Client: The target is a DUF4440 domain-containing protein from Hyphomicrobiales.

Target sequence: MRYFLASFCFIALVIGAGEPAGAQTAQASIEANNADFVDKFAAKDAKGLAQHYTEDAVAFPPNENRVAGRESVQKMWQSWIDAGLTDLTLKAAQVEESGNLAYEEGTYSIKIPGKDGKTSEEIGKYIVVWKKGDDGEWRLHRDIWNTNPAK

Starting nanobody: QVQLVESVGGLVQPGDSLRLSCAASGPDLSFYNMAWFRQVPGKEREFVSHISSGGRTNYADSVEGRFTISRDSAKRTVYLQMNTLAPEDTAAYYCAAGPPGFTFNDDDDFGASWGQGTLVTVSS

A model of the two together, with the target as the first chain:
């Protein structure tokens, strides 16, 4: 799905005043990518999720070995989809850009199914290093997260 | 959801060995953590052994040195080699699987899939 947000007279609200009307900041690109990422997860589309990563991306899930490469990242996400995890949310807290790299600090939540129709909610925080490719697209390059304490 | 089927257990004598297998159907398990648990009737299910997706293993103290967990990703199978069996090892043995980041230590089996169990009896 393509999001054409008419900047209805509000593009200038961005504190980065003076940015060209056709230019998209790393923050705007990352937020759009995160929205699509959540949509792909809801659609159970592990291949679509993996396309948000660079070809040589590495994920660092908690208490697991690093997961290197887009194909392995796809299998990782497929495993959570197959286990029935649902309701992924992503909330970017801060984005800082420097050249073709940016980092995003954020929080996430996801629901984990249990027996007898019960669900548990996992809440955590992440840092993602984003990389702008030669095609001009921002993708997840290094992806690390861990959980908040359970209650 | 992953479906797990344990091999047939058996009746053995003290000191014998037995190998259990657990075949998984459905999704690719290369990123799953796999575990064996056992349960004596009337008692809580207890941890036996775990193997992470990366191959790291852990064992309950009562079985360490005697039992070995292993996995064969090509055959979608996890194994439990049980050596030097004793009457105390008599139980129903259950295979379990969880995706990355999962642990097998909660009351409501969040994220876990379980086999139907297989009985191992070590005569006294």
């Amino acid at each position: 799905m393509r999001y054409f947000l008419a900047s209805f007279c509000f593009i200038a609200l961005v504190i980065g005043a003076g940015e060209p009307a056709g230019a998209q900041t790393a923050q705007a690109s990352i937020e759009a990518n995160n929205a699509d990422f959540v949509d792909k997860f809801a659609a159970k589309d592990a291949k679509g999720l993996a396309q948000h990563y660079t070809e040589d991306a590495v994920a660092f899930p908690p208490n697991e070995n690093r997961v290197a490469g887009r194909e392995s990242v796809q299998k990782m996400w497929q495993s959570w989809i197959d286990a029935g995890l649902t309701d992924l949310t992503l909330k970017a807290a801060q984005v800082e850009e420097s050249g073709n790299l940016a980092y995003e600090e954020g929080t996430y939540s996801i629901k984990i199914p249990g027996k007898d129709g019960k669900t548990s909610e996992e809440i955590g925080k992440y840092i993602v290093v984003w990389k702008k490719g030669d095609d001009g697209e921002w993708r997840l390059h290094r992806d690390i997260w861990n959980t908040n304490p359970a209650k | 959801q992953v479906q797990l089927v344990e091999s047939v257990g058996g009746l053995v004598q003290p000191g014998d060995s037995l190998r259990l297998s657990c075949a998984a159907s459905g999704p690719d398990l290369s990123f799953y953590n796999m575990a064996w648990f056992r349960q004596v009737p009337g008692k809580e299910r207890e941890f036996v052994s775990h193997i992470s997706s990366g191959g790291r293993t852990n064992y309950a103290d009562s079985v360490e040195g005697r039992f070995t967990i292993s996995r064969d990703s090509a055959k979608r199978t996890v194994y439990l080699q049980m050596n030097t069996l004793a009457p105390e090892d008599t139980a129903a043995y259950y295979c379990a699987a969880g995706p990355p980041g999962f642990t097998f230590n909660d009351d409501d089996d969040f994220g876990a899939s379980w086999g139907q169990g297989t009985l191992v009896t070590v005569s006294s």

Consultant: The structures and changes in binding discussed here are all computed, not measured.

Client: Numbering sequentially along each chain, the first round is Phe31Arg in the binder's CDR1. Phe31 rests against target Val67, Ser72, Lys75 and Met76. Does the edit improve binding?

Consultant: No, predicted binding is far worse, with no reliable pose. A positive charge probably suits neither the greasy Val67 and Met76 nor the positive Lys75. We keep the starting design.

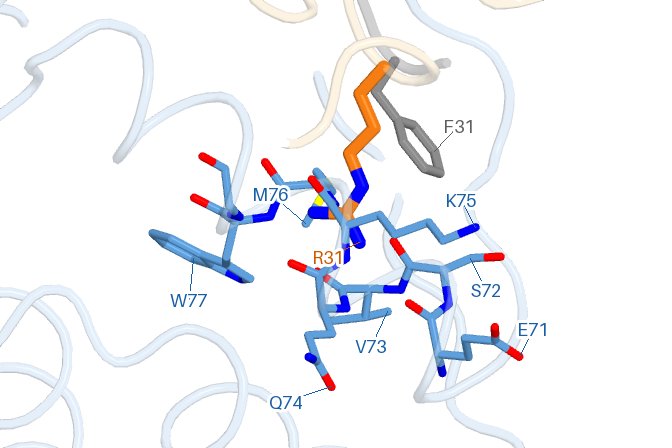
Phe31Arg overlaid on the earlier pose near target Ser72, Lys75 and Met76, with the old side chain gray, the new one orange and target residues blue. These views use one predicted model apiece and draw its polar contacts as dashes; the description keeps to bonds found in a majority of the models.

Client: Tyr32, also in CDR1, lies against target Ser79 and hydrogen-bonds to its backbone. With Tyr32Phe, does the binder hold on any differently?

Consultant: Yes, it is predicted to hold on better, and this becomes the current lead. The ring still meets Ser79 without the hydrogen bond. Perhaps that bond never repays the cost of taking the hydroxyl out of water.

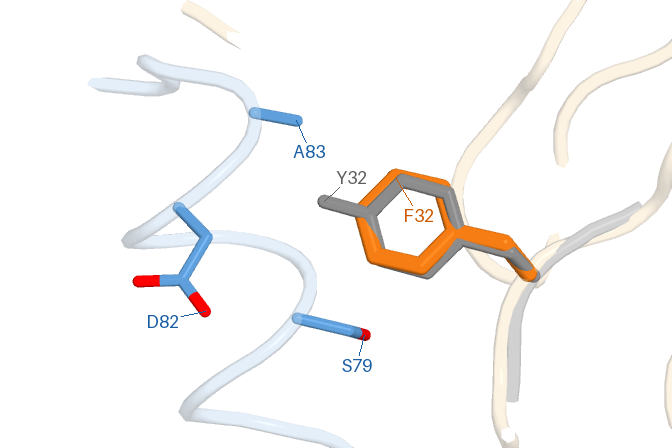
Tyr32Phe beside target Ser79, Asp82 and Ala83.

Client: What's the verdict on Phe32Leu, Pro99Leu and Phe102His together? Phe32 touches target Ser79. In CDR3, Pro99 meets target Ser79, Trp80 and Ala83, while Phe102 meets target Leu85 and Ile112.

Consultant: Unfavorable: much weaker predicted binding and no dependable pose, so all are dropped. Losing a ring, loosening the loop or putting polar histidine against hydrophobic residues could each be responsible.

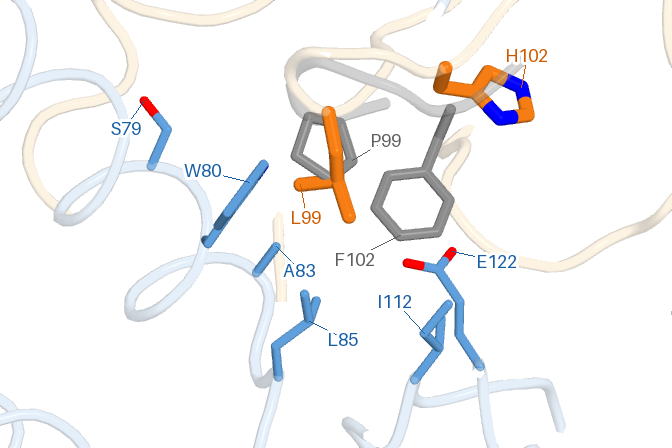
Pro99Leu and Phe102His with target Ser79, Trp80, Ala83, Leu85 and Ile112.

Client: Pro27 in CDR1 leans on target Asp82. Does Pro27Asp bind better?

Consultant: No, the prediction is worse, so proline stays. Asp27 makes no lasting contact with the target. Its short side chain may hold a negative charge too near Asp82 while offering little surface for packing.

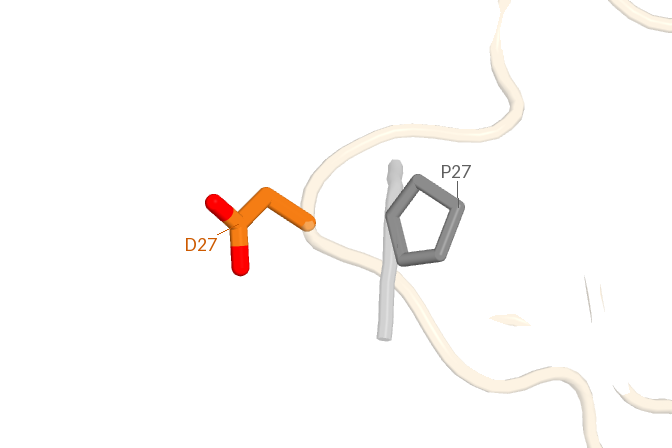
Pro27Asp, with the old binder overlaid on the new pose and no target residue near enough to draw.

Client: Do Pro27Ser, Phe31Tyr and Phe32Gly together change the hold? The old residues touch target Asp82, the patch around Met76, and Ser79, respectively.

Consultant: Yes, the modelled hold is far weaker, no pose is trustworthy, and the current lead stands. Serine and glycine may leave CDR1 too floppy, and tyrosine adds a hydroxyl near a greasy surface, but their effects can't be separated.

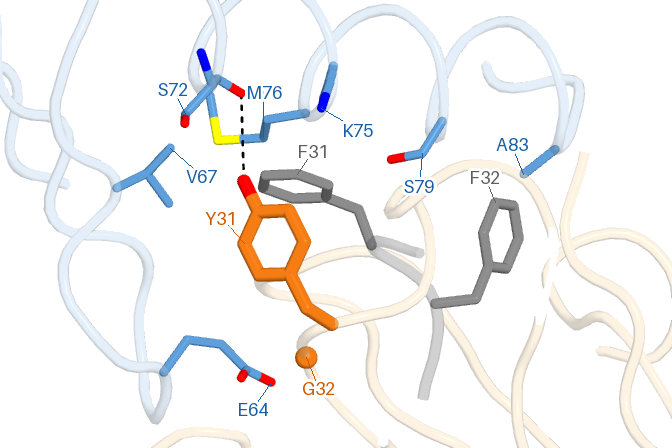
Phe31Tyr and Phe32Gly near target Val67, Lys75, Met76 and Ser79.

Client: Phe110 in CDR3 spans target Ile112, Pro113, Gly114, Lys118, Thr119 and Ser120. What's the verdict on Phe110Ile?

Consultant: Unfavorable: weaker predicted binding, so it is dropped. Isoleucine reaches only target Ile112 and Ser120. A broad, flat ring apparently covers these strands better than a compact, branched side chain.

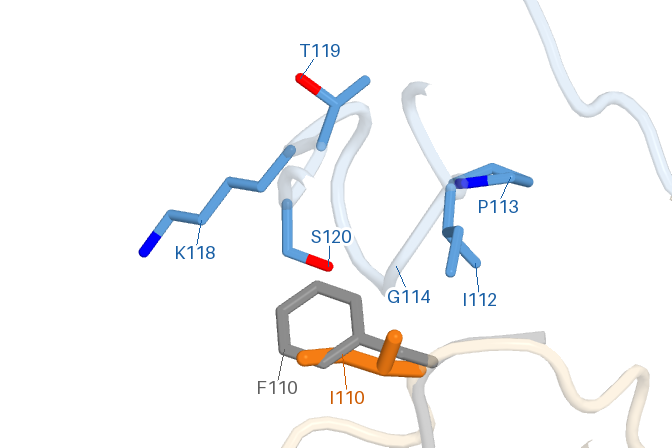
Phe110Ile against target Ile112, Pro113, Gly114 and Lys118 through Ser120.

Client: Pro100 in CDR3 sits against target Glu64 and Trp80, and its backbone hydrogen-bonds to Trp80. Is Pro100Ile any better?

Consultant: No, predicted binding is about the same, and proline stays. Isoleucine keeps the hydrogen bond and the Glu64 contact, but trades packing on Trp80 for target Pro61 and Met76. The exchange seems to be even.

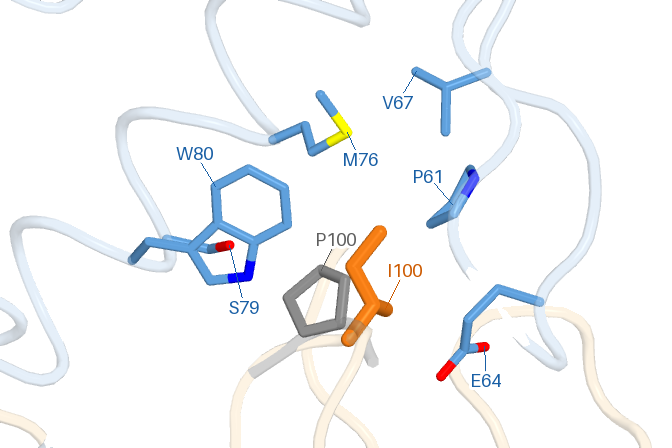
Pro100Ile among target Pro61, Glu64, Met76 and Trp80.

Client: Back to Phe31, on target Val67, Ser72, Lys75 and Met76. Does swapping in Phe31Met alter the grip?

Consultant: Yes, the predicted grip improves, making this the current lead. Methionine lets go of Ser72 but keeps the rest, and the binder's framework Val2 now touches target Asp82. A flexible, nonpolar chain may fit this helix face more comfortably than a rigid ring.

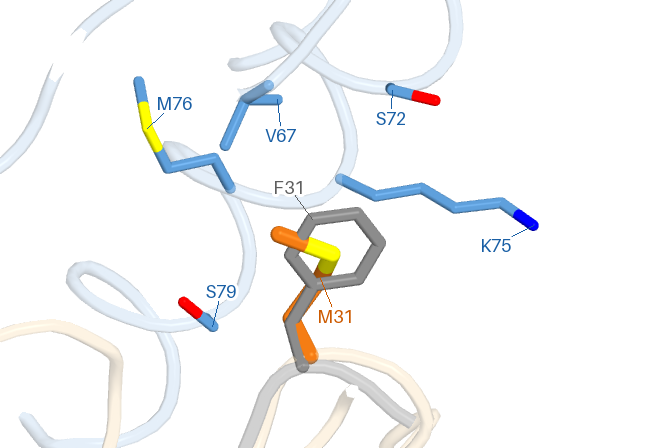
Phe31Met with target Val67, Ser72, Lys75 and Met76.

Client: What's the verdict on Ser30His, Pro100Phe and Asp107Gln? Ser30 in CDR1 grazes target Lys75, Pro100 meets target Glu64 and Trp80, and the backbone of Asp107 in CDR3 hydrogen-bonds to target Lys115.

Consultant: Unfavorable: far weaker computed binding, so none is kept. His30 and Gln107 have no steady contacts. Phe100 spreads onto target Pro61, Val67 and Met76 and adds a backbone hydrogen bond to Ser79, while binder Asp109 forms a salt bridge with Lys115. But binder Val2 leaves Asp82, and Phe102 leaves Leu85 and Ile112. The bulky new ring may displace the loop, though this round doesn't isolate it.

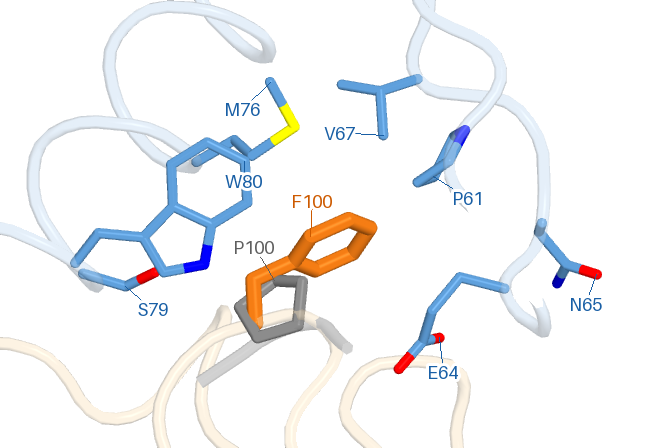
Pro100Phe among target Pro61, Glu64, Val67, Met76, Ser79 and Trp80.

Client: Does the binder do better with Pro27Glu, Phe110Tyr and Ala112Val? Pro27 touches target Asp82, Phe110 covers the strands around target Ile112 and Ser120, and the binder's Ala112, in CDR3, has no steady contact.

Consultant: Yes, predicted binding is better, and all three join the current lead. Glu27 rests on Asp82, Tyr110 keeps the ring's contacts, Val112 stays off the target, and binder Asp109 now touches target Lys115. Glutamate may be long enough to pack while turning its charge away, as aspartate perhaps cannot. No single edit can take the credit.

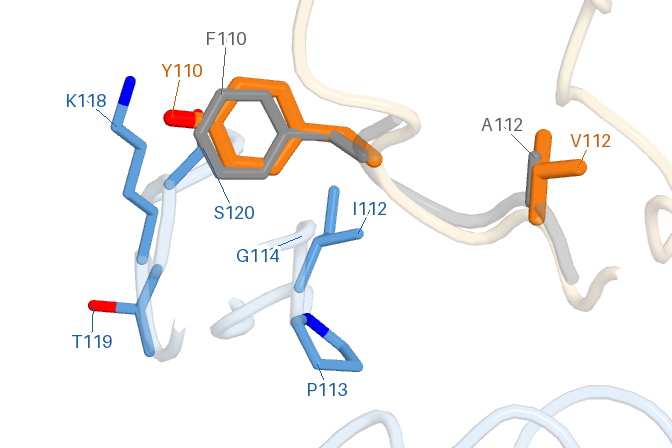
Phe110Tyr and Ala112Val, with target Ile112 through Gly114 and Lys118 through Ser120.

Client: What about Glu27Pro, Tyr110Trp and Val112Ala? Glu27 is on target Asp82, Tyr110 is on those strands, and binder Val112 is off the interface. Does the hold change?

Consultant: Yes, it is predicted to weaken, so the current lead stays. Trp110 touches the same residues, but Pro27 only brushes Asp82. Binder Asp109 leaves target Lys115, while binder Asp28 gains a salt bridge to target Lys75. Either the larger ring or the two reversions could explain the loss.

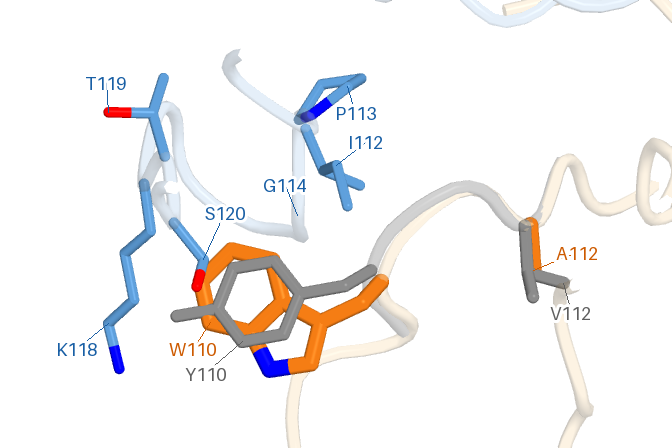
Tyr110Trp and Val112Ala, with target Ile112 through Gly114 and Lys118 through Ser120.

Client: What's the verdict on Met31Glu, Pro100His and Asp109Gln? Met31 touches target Val67, Lys75 and Met76, Pro100 touches target Glu64 and Trp80, and Asp109 touches target Lys115.

Consultant: Unfavorable: much weaker predicted binding, without a credible pose, so all are dropped. Placing charged or polar groups where nonpolar side chains packed is a plausible cause, although the blame can't be assigned to one edit.

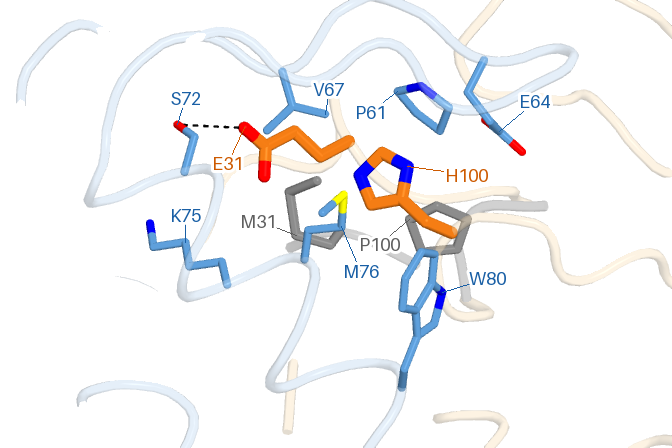
Pro100His and Met31Glu near target Glu64, Val67, Lys75, Met76 and Trp80.

Client: Asp108 in CDR3 packs and forms a salt bridge with target Lys118, and makes a backbone hydrogen bond with target Lys115. Does Asp108Leu improve binding?

Consultant: No, the prediction is about the same, and aspartate stays. Leu108 has no stable contact, binder Asp107 and Asp109 lose Lys115, and Tyr110 loses target Ile112. The contacts don't explain why so little changes, but this stretch may simply contribute little.

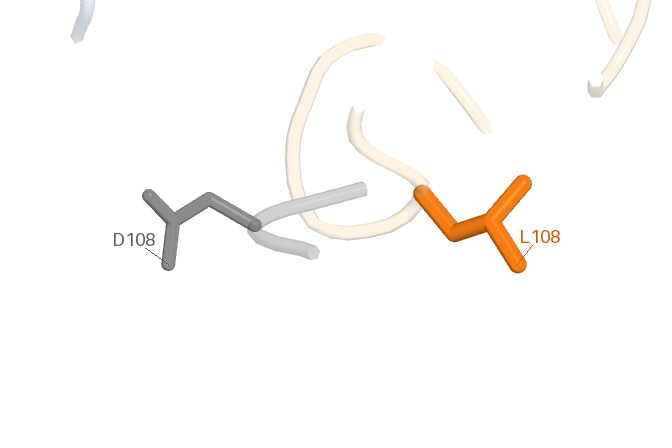
Asp108Leu, with the old binder overlaid on the new pose and no target residue within drawing range.

Client: Phe102 nestles against target Leu85 and Ile112. Does the binder hold on differently with Phe102Tyr?

Consultant: Yes, it is predicted to hold far less well, so phenylalanine stays. Tyrosine keeps that packing and adds a hydrogen bond to target Glu122, while binder Asp107 and Asp108 lose their backbone bonds to Lys115, and Asp108 its packing on Lys118. Similar losses cost little in the previous round, so the likelier problem is accommodating a hydroxyl at this hydrophobic site.

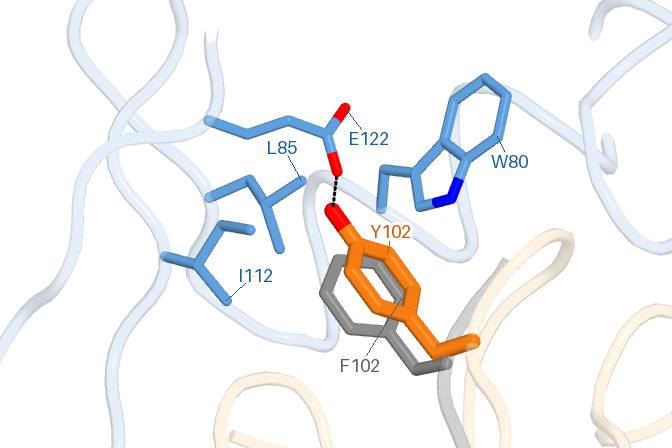
Phe102Tyr with target Trp80, Leu85, Ile112 and Glu122.

Client: And the verdict on Asp108Gly, where the aspartate engages target Lys115 and Lys118?

Consultant: Indifferent: no real change in predicted binding, and the current lead stands. Glycine keeps the backbone bond to Lys115, but the salt bridge goes, as does binder Tyr110's contact with Lys118. Together with the leucine result, this suggests the salt bridge is dispensable.

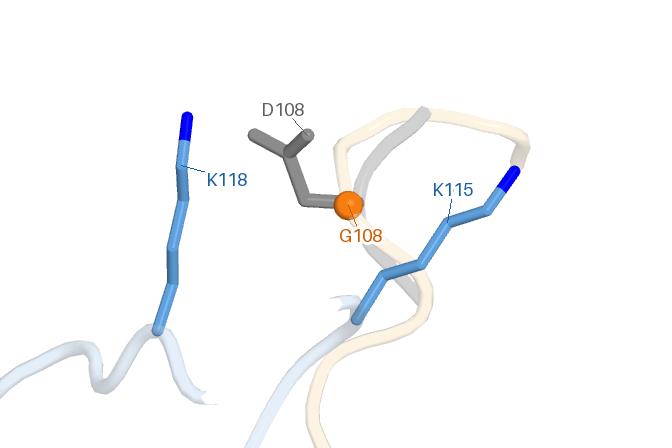
Asp108Gly beside target Lys115 and Lys118.

Client: Which design comes out best?

Consultant: The one carrying Pro27Glu, Phe31Met, Tyr32Phe, Phe110Tyr and Ala112Val. It is predicted to bind far better than the start, with a confidently modelled interface.

Its sequence is: QVQLVESVGGLVQPGDSLRLSCAASGEDLSMFNMAWFRQVPGKEREFVSHISSGGRTNYADSVEGRFTISRDSAKRTVYLQMNTLAPEDTAAYYCAAGPPGFTFNDDDDYGVSWGQGTLVTVSS

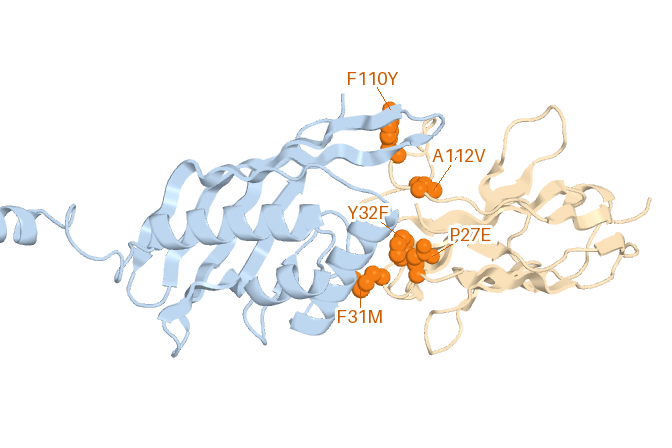
The final complex, with the target pale blue, the binder pale orange and side chains that differ from the start as orange spheres.

Client: So what does this target want from a binder?

Consultant: The predictions favor nonpolar packing on its helix face. That means methionine at binder position 31, against target Val67, Lys75 and Met76, and phenylalanine at 32, against Ser79. In CDR3 they favor phenylalanine at 102, on target Leu85 and Ile112, and a ring such as tyrosine at 110, across the neighboring strands.

Binder Pro99 and Pro100 sit on target Trp80, with isoleucine tolerated at 100. Binder Asn33 and the Gly101 backbone hydrogen-bond to target Glu64, though neither is varied here. Position 108 accepts quite different side chains, and Glu27 and Val112 are supported only in combination with Tyr110.

The predictions argue against arginine at 31, aspartate at 27, isoleucine at 110 and a ring hydroxyl at 32 or 102. On this surface, an extra hydrogen bond or salt bridge is no guarantee of better predicted binding.